# Tuning a minibinder against an Oscillospiraceae NAD(+) diphosphatase

The target, an NAD(+) diphosphatase from Oscillospiraceae or possibly one domain of it: MRFEYCPNCGTKNVPREIGDEGMIPYCENCKRPWFDMFSTCVLNVVMNEDDEVLLIRQSYGDTAKFVGVAGFMKVGETPEQSAVREVLEETGLTALSTAYIDSAFYDGRDQLMLGMLTRVRKADTSISGELLEAKWFTVDDAIDTVREGSIIQRFIKAAKEKL

The starting minibinder, 80 residues long: MRRFNRKNSVSKELRLDGNEVEVIVFKNKEGEDIYRLMVNGLPIAAVDDKSKFVDAIKKYAESKSREEIREILDDAFKDF

Structure prediction before any mutation:
């Protein structure tokens, strides 16, 4: 159980039946349940007018791998707003449009990944300090380049089917 | 006797694999050491077992071994 203790006050939580959710850790001192939490993220398939996909390499994690342009949604944003903001922040590119294509849950980090097809005009990138490189690939090369079985690969394939 | 400069609560902000991680140790009213994990602004876990705490952090620090994470925590919590 992730919340054996209350993260607010440190009192030992007790299991309590909460509607249809089953037995949930409950803090009797704070008088509230503690549900497991997850982050909401967008994962952009960034495409230009030639249907090329922009992939990036991050300065952390597996720096040899190309990935999609992703980020956490901020409070008050729609996935569309987050997608546009993340592409601008990470690459300097201005989105022409964005649309939902698919979703997946990344169990490793408890992240809901909202796949967004984000159209840009091909231009030079101005990458953030957290990126090592941004590069254009054909759709098929992008599929082959990203890690096999990855969420970004799934989303690129989904974007390809809408072309 | 307490060590010189020992504290009842210690926290440390870390950046692990692109995550903003806050690790906190504090004593509850019963005198137990409680480890709290915050990731990207969300409470993720609160436990009394450092090994469980390392496991919880590991999900957000894939590039680091559990031993490296334990070493980071030992340094972060040295004044507790």
């Amino acid at each position: 159980m992730r919340f054996e203790y209350c993260p607010n006050c440190g009192t030992k939580n007790v299991p309590r039946e909460i509607g249809d959710e089953g037995m949930i850790p409950y803090c009797e001192n704070c008088k509230r349940p503690w549900f497991d939490m997850f982050s909401t993220c967008v994962l952009n398939v960034v495409m230009n007018e030639d249907d090329e996909v922009l992939l990036i390499r991050q300065s952390y994690g597996d720096t040899a791998k190309f990935v999609g342009v992703a980020g956490f949604m901020k409070v008050g944003e729609t996935p569309e707003q987050s997608a546009v903001r993340e592409v601008l922040e990470e690459t300097g590119l201005t989105a022409l449009s964005t649309a939902y294509i698919d979703s997946a849950f990344y169990d490793g980090r408890d992240q809901l990944m909202l796949g967004m097809l984000t159209r840009v005009r091909k231009a030079d990138t101005s990458i953030s300090g957290e990126l090592l490189e941004a590069k254009w690939f054909t759709v098929d090369d992008a599929i082959d380049t990203v890690r096999e079985g990855s969420i970004i690969q799934r989303f690129i394939k989904a974007a390809k089917e809408k072309l | 006797m307490r060590r010189f400069n020992r504290k009842n609560s210690v926290s440390k902000e870390l950046r692990l694999d692109g995550n903003e991680v806050e690790v906190i140790v504090f004593k509850n009213k019963e005198g137990e050491d409680i480890y709290r994990l915050m990731v990207n602004g969300l409470p993720i876990a609160a436990v009394d077992d450092k090994s469980k705490f390392v496991d919880a952090i590991k999900k957000y620090a894939e590039s680091k071994s559990r031993e490296e994470i334990r070493e980071i925590l030992d340094d972060a919590f040295k004044d507790f």

Every structure and binding effect described here comes from computation rather than measurement.

The site centres on the target's N-terminal loop, from Arg2 to Gly10. The binder's fourth strand lies along it, with binder Ala46 making backbone hydrogen bonds to target Arg2, Glu4 and Tyr5, while the second and third strands cover target Tyr5, Pro7, Cys9 and Gly10. Nearby, the target offers a hydrophobic patch of Phe3, Trp34, Met37 and Phe38. The binder's first helix meets a charged target loop containing Arg109 and Asp110.

Each round makes one or more swaps in the current lead, the best design so far, and compares the result with it.

## Round 1: F26K

The F26K swap, in the binder's second strand, is predicted to diminish binding. Phe26 rests against target Cys9 and Gly10, whereas lysine finds no lasting contact. Binder Lys52 also stops packing against target Glu4. A flat ring probably covers this stretch of loop better than a flexible, charged chain can, and Phe26 stays.

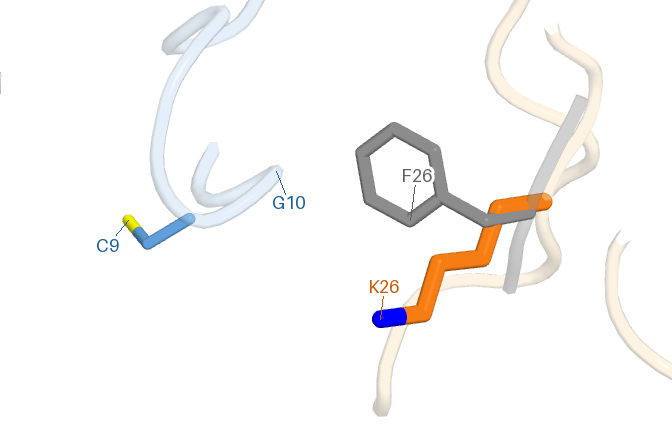
F26K beside target Cys9 and Gly10, with the old side chain in gray, the new one in orange and target residues in blue. Throughout, dashed lines are the polar contacts of just the one model drawn; the text follows the consensus of the predictions, so the two can differ.

## Round 2: K7P

K7P, in a binder loop, is predicted to be tolerated, with no real gain. Neither lysine nor proline keeps in contact with the target, which may be why removing a charge and restricting the backbone here matter little. The swap is not kept.

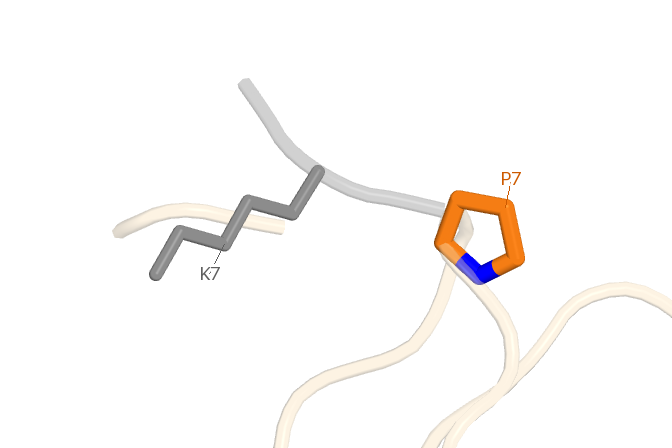
K7P, with the old binder laid onto the new pose and no target residue near enough to draw.

## Round 3: E32M, A46S and V47Q

Combining E32M in the third strand with A46S and V47Q in the fourth gives a variant that underperforms in silico. Met32 packs against target Tyr5, which Glu32 only grazes. Ser46 keeps the backbone pairing but exchanges packing on Tyr5 for a hydrogen bond to its backbone, and Gln47 loses valine's packing against target Glu4.

Elsewhere, binder Pro43, Lys52 and Lys59 lose their packing with target Pro7, Glu4 and Gly108, respectively. The new contacts seem not to repay a looser fit, though no single swap can be blamed. All three are dropped.

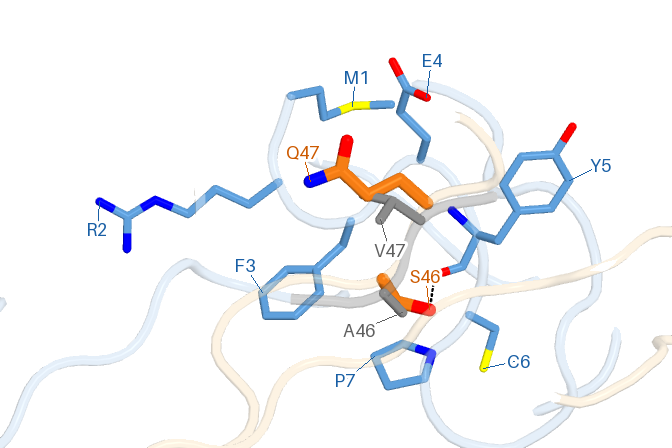
A46S and V47Q along target residues Met1 to Pro7.

## Round 4: E32D

With E32D, the design scores level with the current lead. Both acidic side chains merely brush target Tyr5 from the third strand, so shortening this one probably changes little. Binder Asp17 loses a backbone hydrogen bond with target Arg109 at no evident cost. Glu32 is retained.

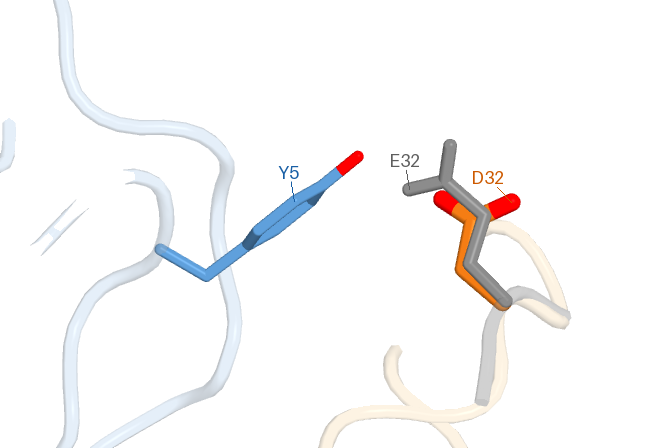
E32D next to target Tyr5.

## Round 5: L42V

The fourth-strand swap L42V is predicted to leave binding about the same. Leucine spans target Met37, Phe38 and Ser39, while the shorter valine reaches only Met37. Packing of binder Lys52 on target Glu4 and binder Lys59 on target Gly108 also disappears. Leucine's extra reach appears dispensable, but valine offers no advantage and is not adopted.

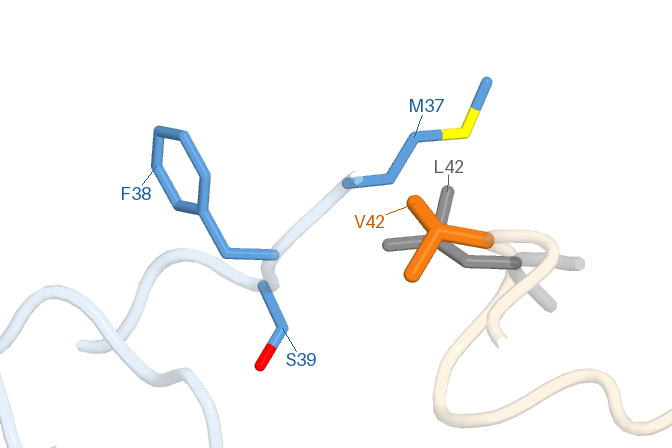
L42V against target Met37, Phe38 and Ser39.

## Round 6: F26I, A46S and K59E

Together, F26I, A46S and K59E score far below the current lead. The variant cannot be placed reliably on the target, so its contacts are unknown.

In the lead, Phe26 covers target Cys9 and Gly10, Ala46 pairs with the N-terminal loop, and Lys59 in the first helix forms a salt bridge with target Asp110. Glutamate at 59 could repel Asp110, although it might suit the nearby target Arg2. The three effects cannot be separated, and the set is discarded.

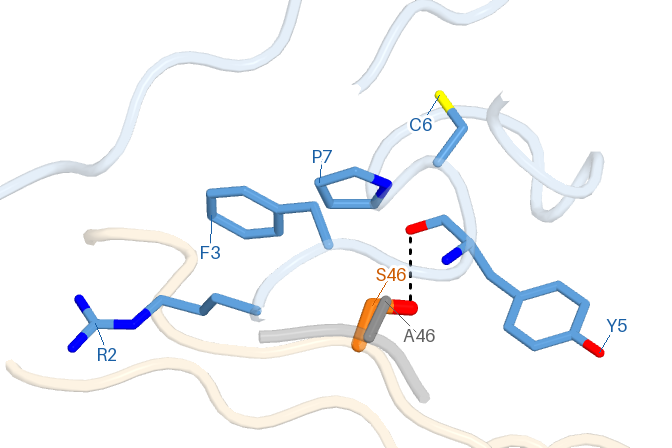
A46S with target Arg2, Phe3, Tyr5, Cys6 and Pro7.

## Round 7: R36V, K59R and E62P

The trio R36V, K59R and E62P performs on a par with the current lead in silico. In the third strand, Val36 still packs against target Pro7 but cannot make arginine's hydrogen bond to its backbone. Arg59 preserves the salt bridge to target Asp110 and trades packing on target Gly108 for a hydrogen bond to the Asp107 backbone. Pro62, in a loop, settles against target Arg109, which Glu62 hardly reaches. Gains and losses may cancel, and the starting design remains the lead.

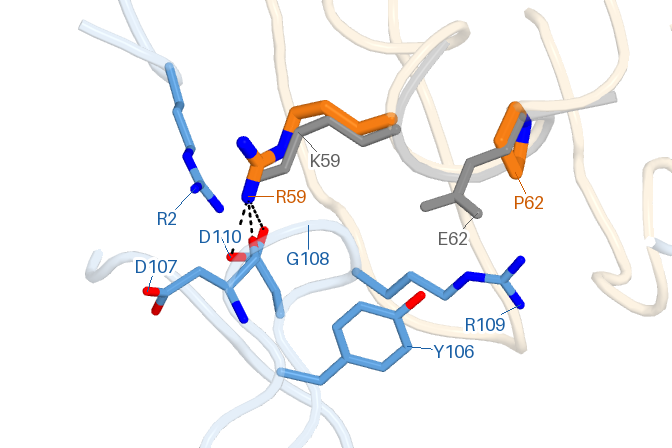
K59R and E62P near target Arg2 and the stretch from Tyr106 to Asp110.

## Round 8: I44M

I44M, in the fourth strand, is predicted to boost binding. Isoleucine only skims target Arg2, Phe3 and Met37, but methionine packs against both Met37 and Asp110. Its longer, unbranched side chain plausibly fills space that isoleucine cannot reach, outweighing the loss of packing between binder Ala45 and target Arg2. This variant becomes the current lead.

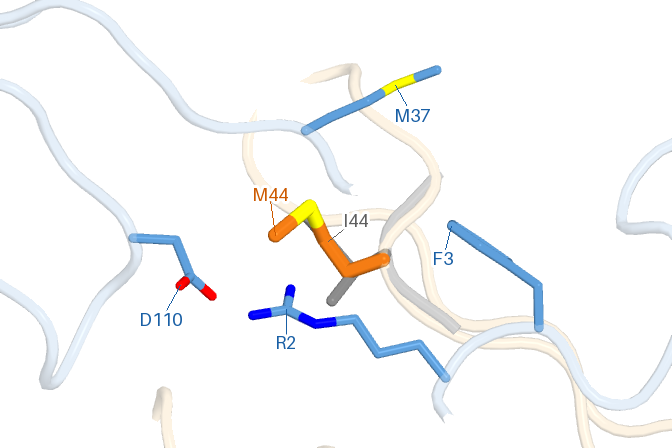
I44M among target Arg2, Phe3, Met37 and Asp110.

## Round 9: I34S, V47R and E62D

Adding I34S, V47R and E62D is predicted to be severely damaging. No dependable binding pose emerges, leaving only the old contacts as clues. In the lead, Ile34 lies against target Tyr5 and Gly10, Val47 lies against target Glu4, and Glu62 has only a glancing contact with target Tyr106. Replacing two branched, strand-favoring hydrophobic residues with polar ones may undo that packing, but no swap is isolated here. None is carried forward.

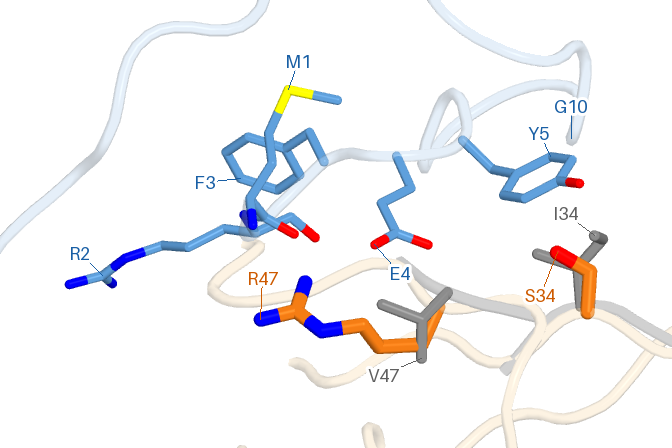
V47R and I34S, with the variant laid onto the earlier design's pose beside target Met1 to Tyr5 and Gly10.

## Round 10: I34R

On its own, the third-strand swap I34R underperforms by a wide margin in silico. Arginine still packs against target Tyr5 and Gly10 and even adds a hydrogen bond to the Gly10 backbone, while binder Lys52 loses its packing on target Glu4.

These contacts do not explain so large a drop. One possibility is that the position needs a compact hydrophobic residue, and that partly burying a charge costs more than the hydrogen bond returns. Ile34 stays.

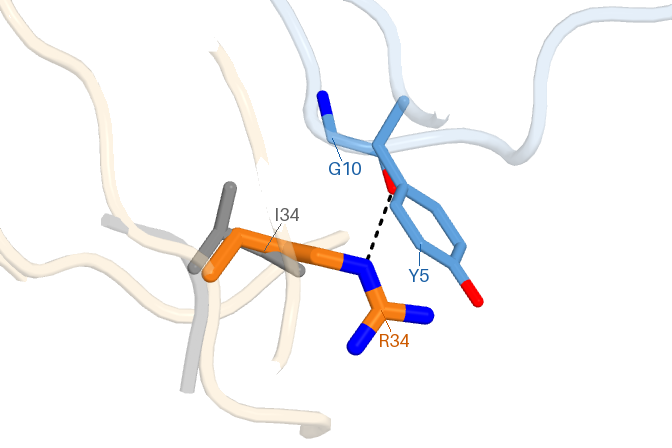
I34R beside target Tyr5 and Gly10.

## Round 11: N40W, A46R and V47Y

N40W, A46R and V47Y are jointly predicted to diminish binding sharply. The modelled complex is too uncertain to yield new contacts. Before the swaps, loop residue Asn40 touches target Phe72, Ala46 fits against target Tyr5 and Pro7, and Val47 meets target Glu4. All three replacements are bulkier, and crowding at 46 and 47 could disrupt the backbone pairing, though this is only an inference. The lead is unchanged.

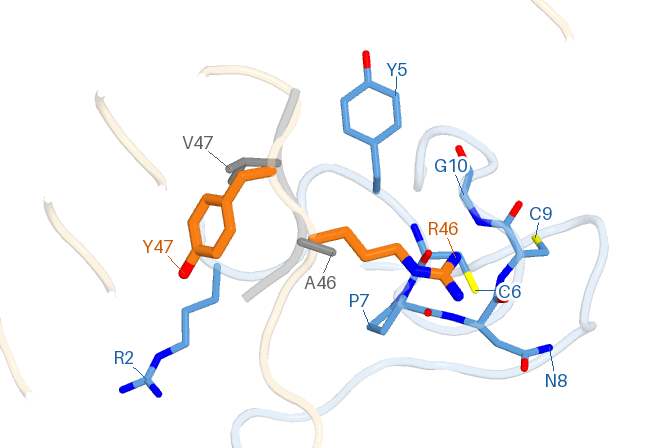
A46R and V47Y, with the variant laid onto the earlier design's pose beside target Arg2 and Tyr5 to Gly10.

## Round 12: N40H

The loop swap N40H is predicted to be neutral. Histidine leans on target Phe72 just as asparagine does, and its ring gains no further partner. Either medium-sized polar residue seems to serve, so the lead keeps Asn40.

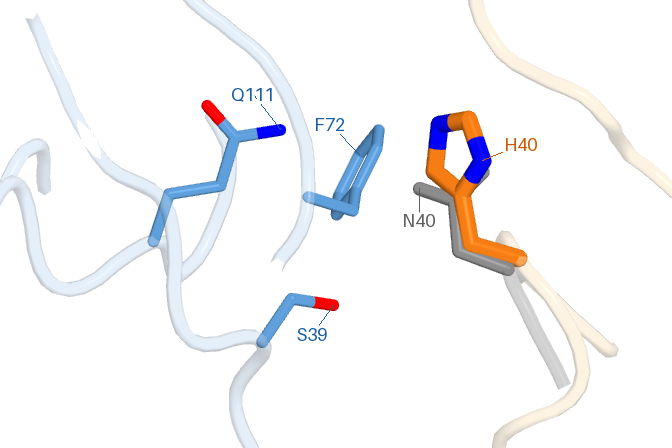
N40H with target Ser39, Phe72 and Gln111.

## Round 13: N19T, R36V and D48H

A variant carrying N19T, R36V and D48H outperforms the current lead in silico. In the second strand, Asn19 makes only faint contact with the target, whereas Thr19 packs against target Phe72 and hydrogen-bonds to Arg109. Val36 again keeps the packing on target Pro7 without the hydrogen bond. His48, in a loop, stays against target Tyr5 and gives up aspartate's hydrogen bond to it, but also removes a negative charge from beside target Glu4.

Elsewhere, binder Arg6 gains a hydrogen bond to the target Pro7 backbone, and binder Asp17 and Pro43 gain packing on target Tyr60 and Phe3, respectively. Binder Ala46 stops packing on target Tyr5, and the binder's own Tyr60 loses a hydrogen bond to target Asp110.

The new Thr19 contacts and the relief of charge repulsion are both plausible causes, but the credit belongs to the group. All three swaps join Met44 in the lead.

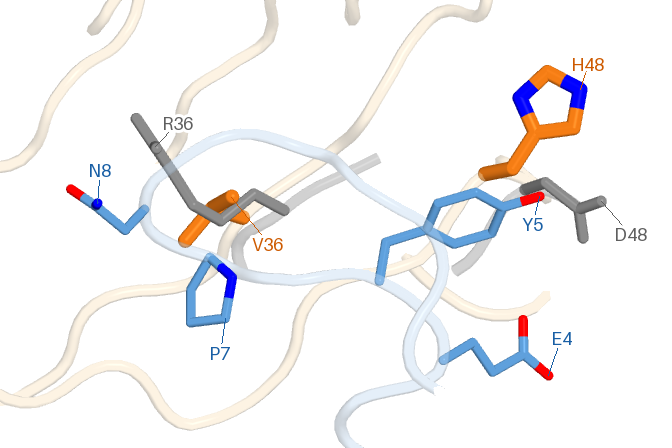
D48H and R36V near target Glu4, Tyr5, Pro7 and Asn8.

## Round 14: N28E

N28E, in the second strand, scores far below the current lead. Asn28 packs against target Gly10 and hydrogen-bonds to its backbone, while glutamate scarcely reaches it. Binder Ile34 also loses its packing on Gly10, as does binder Lys52 on target Glu4.

Renewed packing of binder Ala46 on target Tyr5 and a hydrogen bond from binder His48 to Glu4 do not compensate. Asparagine's amide can donate a hydrogen bond, which the longer, negatively charged glutamate cannot, and that probably matters here. Asn28 is kept.

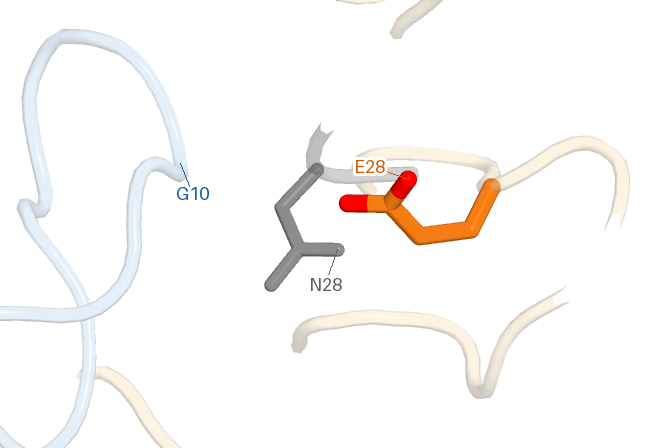
N28E beside target Gly10, with the old binder laid onto the new pose.

## Round 15: R2Y

R2Y, in the binder's N-terminal loop, makes little predicted difference to binding. Neither residue engages the target steadily. Binder Asp17 and Ile34 lose their packing on target Tyr60 and Gly10, respectively, without an apparent penalty. The swap is left out.

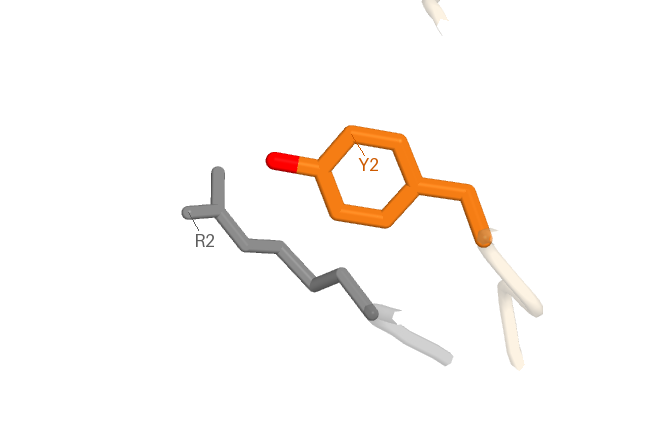
R2Y, with the old binder laid onto the new pose and no target residue close enough to show.

## The resulting design

The best design comes from round 13. It carries N19T, R36V, I44M and D48H, scores above the starting design, and has a confidently predicted interface.

Its sequence: MRRFNRKNSVSKELRLDGTEVEVIVFKNKEGEDIYVLMVNGLPMAAVHDKSKFVDAIKKYAESKSREEIREILDDAFKDF

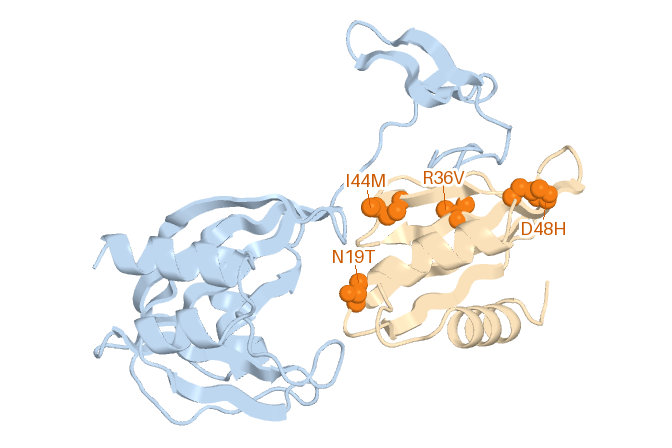
The whole final complex, with the target in pale blue, the binder in pale orange and the side chains changed by N19T, R36V, I44M and D48H as orange spheres.

## What this target wants from a binder

The predictions favor a binder strand that pairs with the target's N-terminal loop, with small Ala46 and compact Val47 along it. Every variant altering these two fares worse, though always alongside other swaps. Around target Gly10, single swaps give clearer guidance, favoring aromatic Phe26, hydrogen-bonding Asn28 and hydrophobic Ile34. The charged replacement tried at each is predicted to be damaging, especially at 28 and 34.

Near target Met37, the models keep binder Pro43 on the hydrophobic patch and prefer methionine's reach at 44, while 42 accepts leucine or valine. They also favor Thr19, Val36 and His48 as a set, which engages target Phe72 and Arg109 and removes an acid from beside target Glu4. Lysine or arginine at binder position 59 maintains the modelled salt bridge to target Asp110.

Single swaps at binder positions 2, 7, 32 and 40 bring little predicted change. What the predictions argue against is new charge around target Gly10 and, more tentatively, extra bulk at binder positions 46 and 47 or a reversed charge at 59.